Designing a Minibinder Against SiaP

An arginine stands on a helix of SiaP, a bacterial periplasmic protein that binds sialic acid, offering a charged tip and a long nonpolar stem. Our binder is a 91-residue helical miniprotein modelled against the surface around it. All structures and binding outcomes here are computational estimates, and none has been measured.

Target sequence: MKIDRRSFLVTGVGTVAVAASGMMGAPWVRRAQAAEFSYKVGTDLPASHPLNVRIQQAADAINKETDGRMEIRVFANNQLGGDPDMFAQLRAGALEFFTLSGANALSSLVPKTAITGVGFAFKDYNQVFSALDGELGAHLRGLITKGGLVVQDKVWDNGFRQITNSSRPIKTPGDLQGMKVRVPPGRLWIALFRALSAAPASISFNEVYSSLQTKVVEGQENALAVVDAAKLYEVQKYCSMTSHMWDGFWFLGNRAAWEKLPANIRDITSKHLNAHAMLQRQDVAKLNASLQQALESKGLQFNAPDMNSFREVLQKGGFYTEQKQFFGDEEWALLEKVTGKLA

Starting binder: GFEEAVDDAKFIILMGYQQEVSIPSLAKLVKRYLKKAGVKIEEEKIKKLLRDAFEFIAENGYFNDKKDYEKFIEDLYELVREVVERERKKQ

A model of the two together, with the target as the first chain:
Amino acid sequence: MKIDRRSFLVTGVGTVAVAASGMMGAPWVRRAQAAEFSYKVGTDLPASHPLNVRIQQAADAINKETDGRMEIRVFANNQLGGDPDMFAQLRAGALEFFTLSGANALSSLVPKTAITGVGFAFKDYNQVFSALDGELGAHLRGLITKGGLVVQDKVWDNGFRQITNSSRPIKTPGDLQGMKVRVPPGRLWIALFRALSAAPASISFNEVYSSLQTKVVEGQENALAVVDAAKLYEVQKYCSMTSHMWDGFWFLGNRAAWEKLPANIRDITSKHLNAHAMLQRQDVAKLNASLQQALESKGLQFNAPDMNSFREVLQKGGFYTEQKQFFGDEEWALLEKVTGKLA
Amino acid sequence: GFEEAVDDAKFIILMGYQQEVSIPSLAKLVKRYLKKAGVKIEEEKIKKLLRDAFEFIAENGYFNDKKDYEKFIEDLYELVREVVERERKKQ
């Protein structure tokens, strides 16, 4: 049989028809996405963290109120990359939304946002949110906007940083004197712990557990969630609730992507994002209480230090005068409207 | 443009230092970003840039006032620009 099998296979009309049938399914796939706008938000924390849970709920409410026109997909746990990667994606417009810490990371673009991380400035959440929902927050959002980004009105919470160590409870600055404390690399941490007469050491985070275990450093500072996840309770004995730095997230947007949205969709989006930020702040308070109880059951001994004694040492030593010089008189005055006199 | 790409690379490097990103991971990011801006640099040369930049940041990133900060940012920009410009001219 000399029929050209290559010619028959090349003309395989049935194969082409099968492929065309598969392509006929593609239009319904596009309609199944249904969203006129399909935006992404990148975040750092595990999907189960209140940040991501409440962003997902906001996204669901936005989708419902916009009748499916606006979809926000949540990419938790650094799924889209670390902070520098997601920040570059946000600036380029490959990522439409991103939650980024203001005290440390955003300061690479907008230096004055680091003012929220000035040590022992905020005594509690009342002061933090009075400042950030008030005049200081409005001022900082203006600077972020001048930096080329969109920013939502309400910050999202991650909690205060606390000091752990293996030597003694820290009640006053005297208990910190000469203590070798691992801190992140950065001006905020080095300046703070030097001003308290501790011995700060910038050690990479992946070396913290072993450095504590071998006593290269006596202590470290971080949020309770990190103390638990990194199992630092295995190599630490005391946790002093100094609450020396607040940590939270700005909800950032790409300007072009934001301006592409109709005004009513922008209003609905901001409404739900800001409403759920407020709920998320309550969730984080509950999470921190639960973490403290869990860490106590794992052997950490907690104490509440005299927070005013730290501020007094920092004031007398000129720490706040130095910080004021760096951040500027206007920004510092807005901070002090909430904290009272620091410098 | 070229100046914007250098400035953005500078911010990525500074944020990467502050966020404790490893040099291998950050080098891949910087390489990808510069390639999008039309500058192709071998990853090992970017790793060297990052080692030099991290050393510079560690030595000079502590300052007492705004003028020192502005000088630090200008100097970091020039450190990055010199490497990126040199490698661009090879193409």

That arginine is the target's Arg187. Below, residues numbered under 70 belong to the binder and those over 80 to the target. Each mutant is made from and compared with the template, the best design so far.

What happens with Tyr62→Glu, in a binder loop?

Result: It ranks far lower. The tyrosine rests against target Arg187, Ile190 and Ala191, while the mutant cannot be placed reliably. A charge is probably a poor substitute for a ring on this largely nonpolar patch.

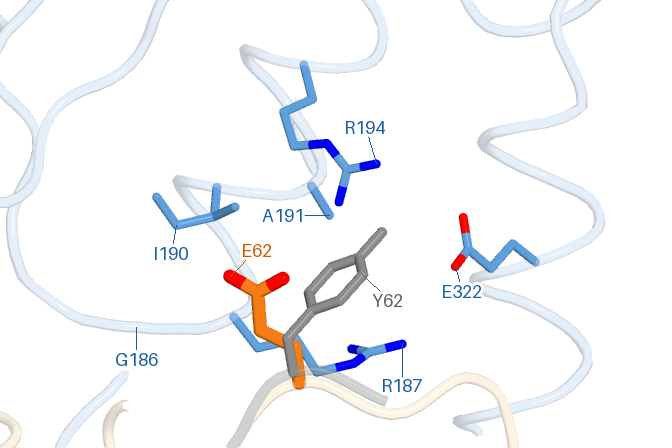
Tyr62→Glu overlaid on the template's pose, with the old side chain gray, the new one orange, and target residues including Arg187, Ile190 and Ala191 blue. Each close-up shows one of several predicted models, with close polar atoms joined by dashes; only those that persist from model to model count as bonds in the text.

How does Ile12→Glu fare in the first helix?

Result: It is expected to hurt greatly. Isoleucine covers target Ala88, and glutamate yields no trustworthy complex, perhaps because burying a carboxylate against a methyl group is costly.

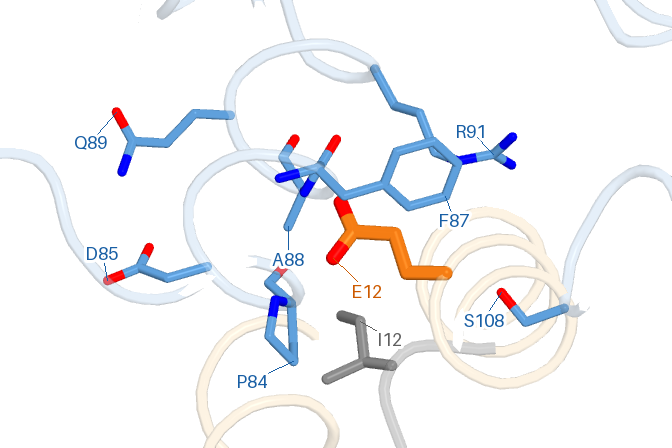
Ile12→Glu on the template's pose, near target Phe87, Ala88 and Arg91.

What about Tyr17→Met, further along that helix?

Result: The mutant ranks worse. Tyrosine lies against target Pro185, whereas methionine's placement is uncertain. Aromatic rings stack well on proline, which a flexible chain may not match.

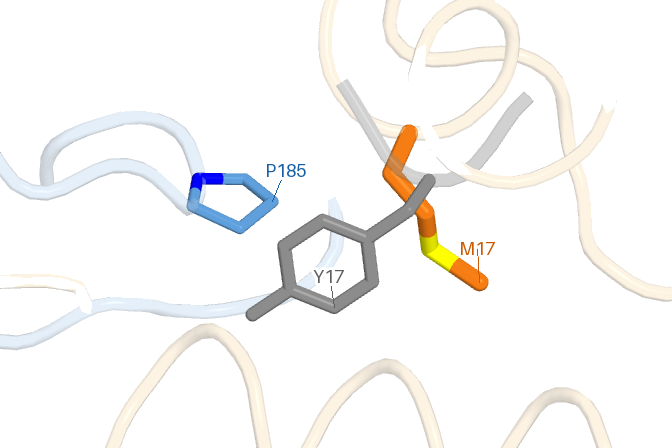
Tyr17→Met beside target Pro185.

Where does Gln19→Thr land?

Result: Lower than the template. Glutamine reaches target Asp83 and Ala105, and the mutant has no dependable docking. Threonine may be too short, and it is less comfortable in a helix.

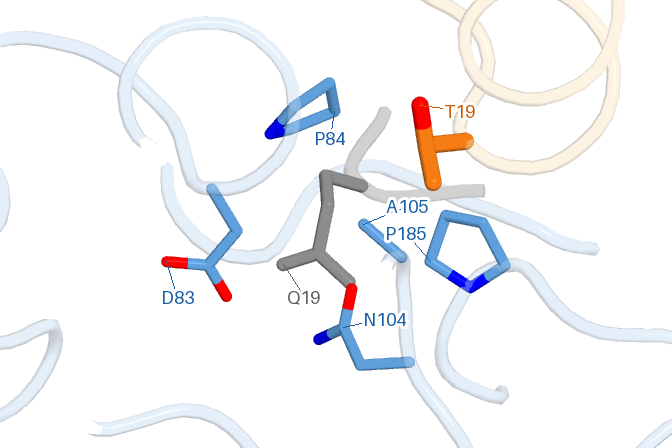
Gln19→Thr with target Asp83, Asn104 and Ala105.

And next door, Gln18→Ile?

Result: It is computed to be strongly unfavorable. Glutamine only brushes the target around Asn104, Ser108 and Pro185, yet the mutant's position becomes unclear. Such light contacts do not explain so large a loss.

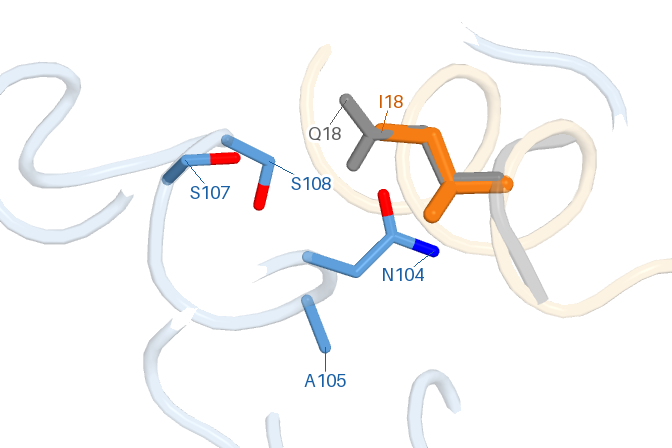
Gln18→Ile on the template's pose, near target Asn104, Ala105 and Ser108.

Back in the loop, what does Tyr62→Asp do?

Result: It ranks worse. Tyrosine's packing on target Arg187, Ile190 and Ala191 gives way to an uncertain arrangement. Despite the nearby arginine, neither acid seems able to replace the ring.

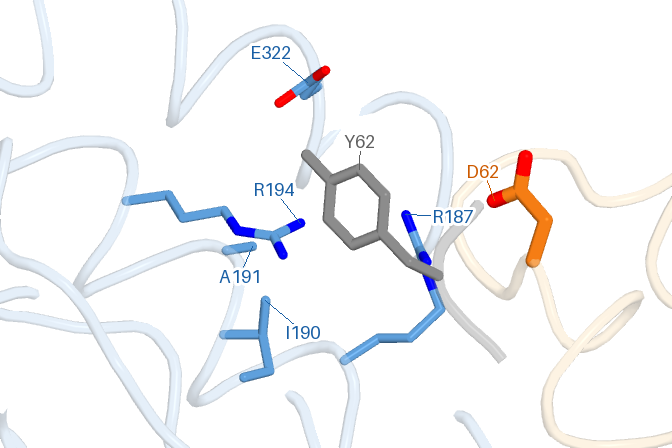
Tyr62→Asp with target Arg187, Ile190 and Ala191.

What follows from Tyr69→Met, in the fourth helix?

Result: A much lower rank. Tyrosine leans on target Pro111, and no convincing complex emerges with methionine. Again, a ring may suit proline better.

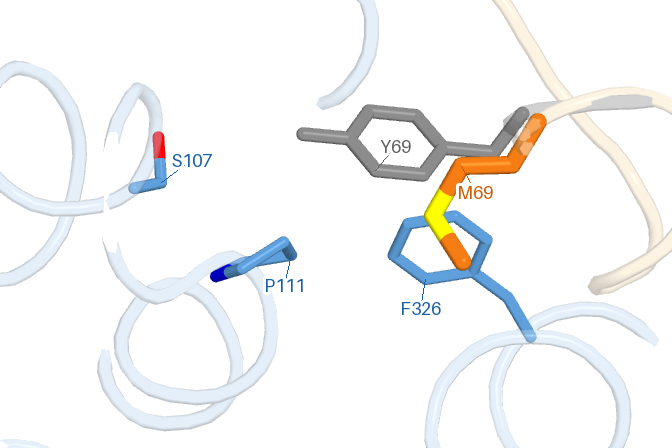
Tyr69→Met on the template's pose, near target Ser107, Pro111 and Phe326.

Does Gln18→Lys help or hurt?

Result: It is expected to hurt badly. Glutamine's glancing contacts give way to no reliable fit. Since both a nonpolar and a charged replacement fall short, this spot may prefer a neutral polar group.

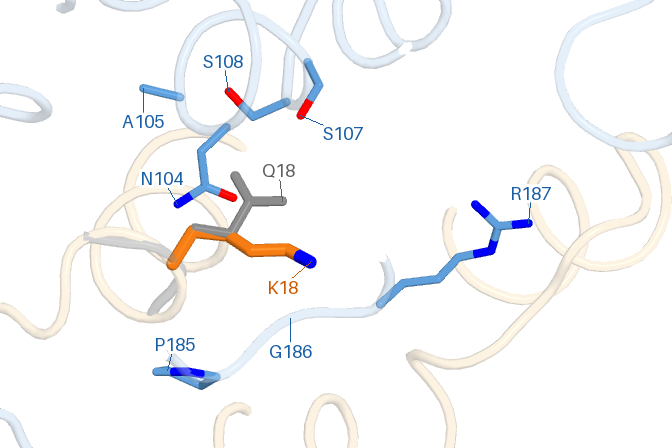
Gln18→Lys on the template's pose, near target Asn104, Ser108 and Arg187.

What of Leu29→Val, in the second helix?

Result: It ranks far higher and becomes the template. Leucine touches target Pro84 and Asp85. Valine keeps only Asp85, while binder Ile12 gains target Phe87. The smaller side chain may let the first helix settle more snugly.

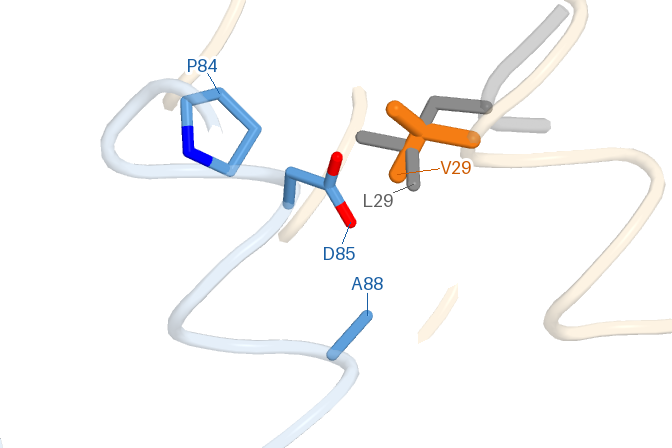
Leu29→Val with target Pro84, Asp85 and Ala88.

With Val29 in place, how does Tyr62→Trp compare?

Result: It ranks far worse. In this template tyrosine sits on target Ile190 and Ala191, but the tryptophan mutant cannot be positioned with confidence. Taken with the acids, this suggests a need for tyrosine's particular size and shape.

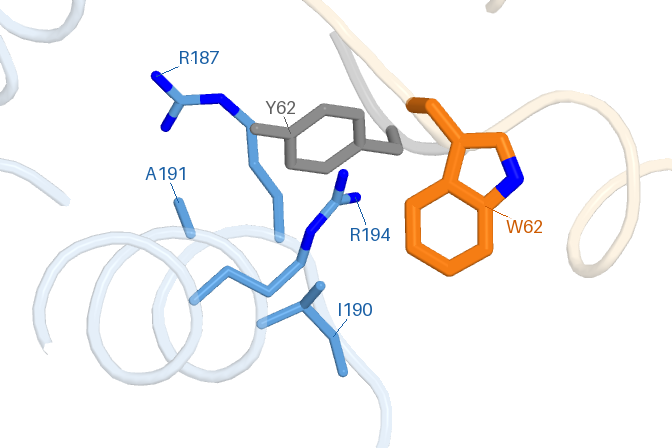
Tyr62→Trp on the template's pose, near target Arg187, Ile190 and Ala191.

What would you expect from Asn64→Gln, in the same loop?

Result: The edit is computed to be very unfavorable. Asparagine grazes target Arg187, Glu322, Gln325 and Phe326, and glutamine leaves the docking unresolved. Extra length may disturb the loop, though the contacts cannot tell us.

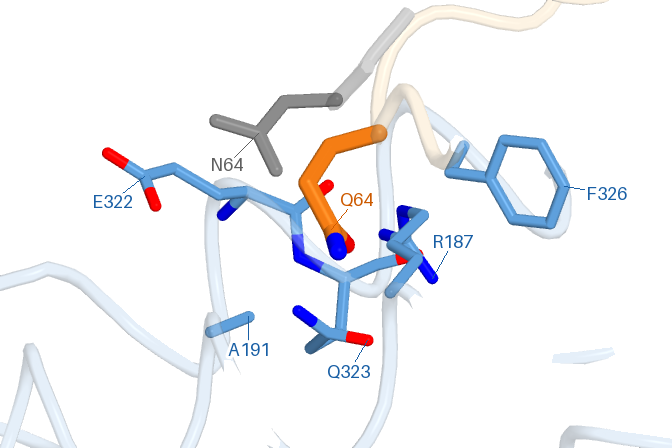
Asn64→Gln on the template's pose, near target Arg187, Glu322 and Phe326.

And from Phe11→Val, in the first helix?

Result: It is expected to help, and joins Val29 in the template. Valine retains phenylalanine's contacts with target Ser108 and Leu109 and adds Phe87. Binder Asp8 gains packing on target Arg91, as does binder Met15 on Ser108, so less bulk plausibly lets the helix sit closer.

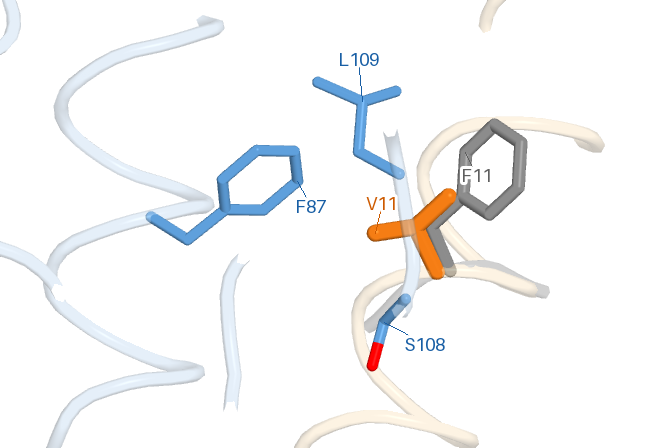
Phe11→Val with target Phe87, Ser108 and Leu109.

One turn along, how does Met15→Tyr do?

Result: It ranks much lower. Methionine nestles among target Asp83, Pro84, Phe87, Leu100, Ala105 and Ser108, and its backbone hydrogen-bonds to Ser108. Tyrosine keeps only Asp83, Pro84 and Ala105. Although binder Tyr33 gains target Ala92, Ile12 loses Phe87, and Gln18 and Gln19 lose hydrogen bonds to Ser108 and the Asn104 backbone, respectively. A rigid ring probably cannot follow the hollow that methionine fills.

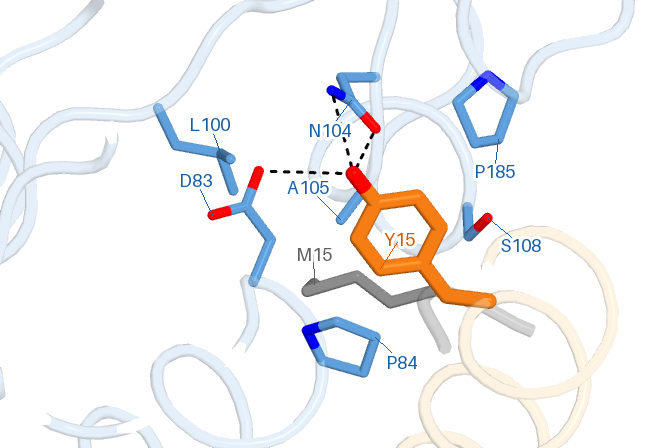
Met15→Tyr with target Asp83, Pro84, Leu100, Ala105 and Ser108.

What comes of the loop edit Phe63→Thr?

Result: It ranks better, so the template now carries Val11, Val29 and Thr63. Phenylalanine presses on target Arg187 and Phe326, with a hydrogen bond from its backbone to Arg187, while threonine hardly meets either. Binder Lys66 picks up Phe326, and Tyr69 leaves target Pro111. The region may repack favorably, but the contacts alone do not explain the gain.

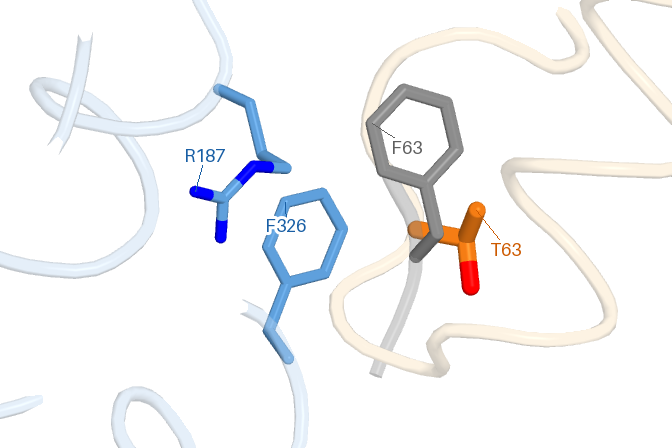
Phe63→Thr with target Arg187 and Phe326.

How about Asp65→Glu, nearby?

Result: It is expected to hurt substantially. Aspartate skims target Phe326, and glutamate holds no lasting contact. Binder Ile12 loses target Phe87 and binder Asn64 loses its hydrogen bond to Arg187. These indirect losses may outweigh the relief of binder Lys66 leaving the like-charged target Lys112.

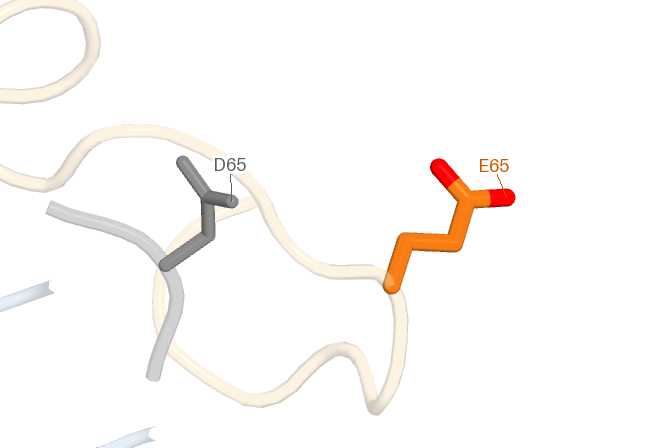
Asp65→Glu, with the template laid onto the mutant's pose and no target residue close enough to draw.

Where does Asn64→Asp rank?

Result: About level with the template, which keeps Asn64. Asparagine hydrogen-bonds to target Arg187 and lies against Glu322. Aspartate forms a salt bridge with the arginine but brings its charge near the glutamate, so attraction and repulsion may cancel. Added packing of binder Glu20 on target Ser204, and of Tyr69 on Pro111, brings no net gain.

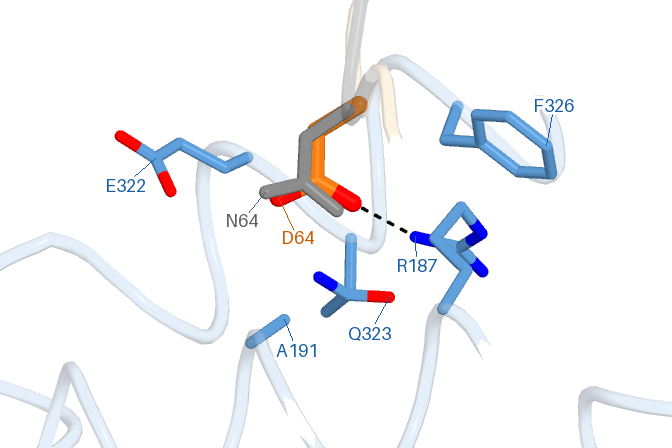
Asn64→Asp with target Arg187, Glu322 and Phe326.

What does Asp65→Met bring?

Result: The rank is essentially unchanged, and Asp65 stays. Both side chains merely graze target Phe326, though binder Glu20 gains target Ser204. The negative charge looks dispensable, and length alone seems unlikely to explain glutamate's poor showing.

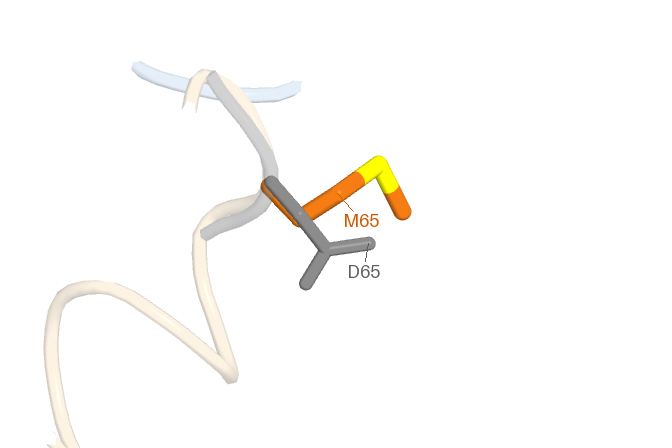
Asp65→Met, with no target residue close enough to draw.

The best design overall is Phe11→Val + Leu29→Val + Phe63→Thr. It ranks far higher than the start, and its interface is confidently predicted.

Final binder: GFEEAVDDAKVIILMGYQQEVSIPSLAKVVKRYLKKAGVKIEEEKIKKLLRDAFEFIAENGYTNDKKDYEKFIEDLYELVREVVERERKKQ

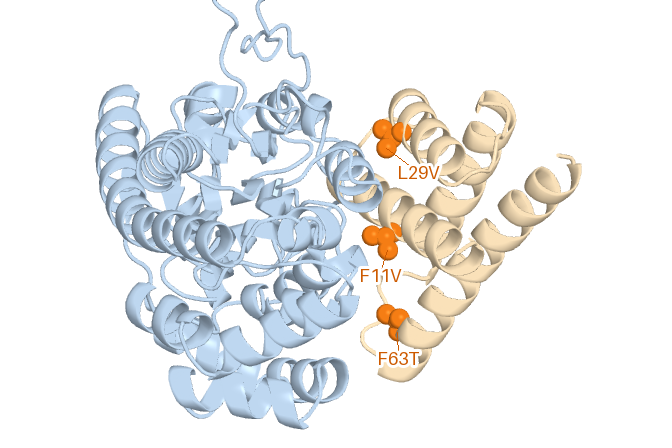
The final complex, with the target pale blue, the binder pale orange, and side chains that differ from the start as orange spheres.

So what does SiaP want from a binder? The predictions favor a closely fitting nonpolar face on the first helix, with compact Val11, Ile12 and flexible Met15 against the target surface around Phe87, Ala88 and Ser108. They favor valine over leucine at binder position 29, tyrosine at 17, 62 and 69, and glutamine at 18 and 19. In the final model, binder Tyr17 meets target Pro185, Tyr62 lies along Pro185, Gly186, Arg187 and Ile190, and Tyr69 rests on Phe326. Binder Asp8, Glu20 and Arg32 form salt bridges with target Arg91, Arg182 and Asp85, respectively, though no mutant tests them.

Near target Arg187, the predictions prefer threonine to phenylalanine at binder position 63 and accept asparagine or aspartate at 64. They disfavor acids at 12 and 62, larger side chains at 15, 62 and 64, and glutamate at 65, and they caution against treating a lightly touching residue as free to change.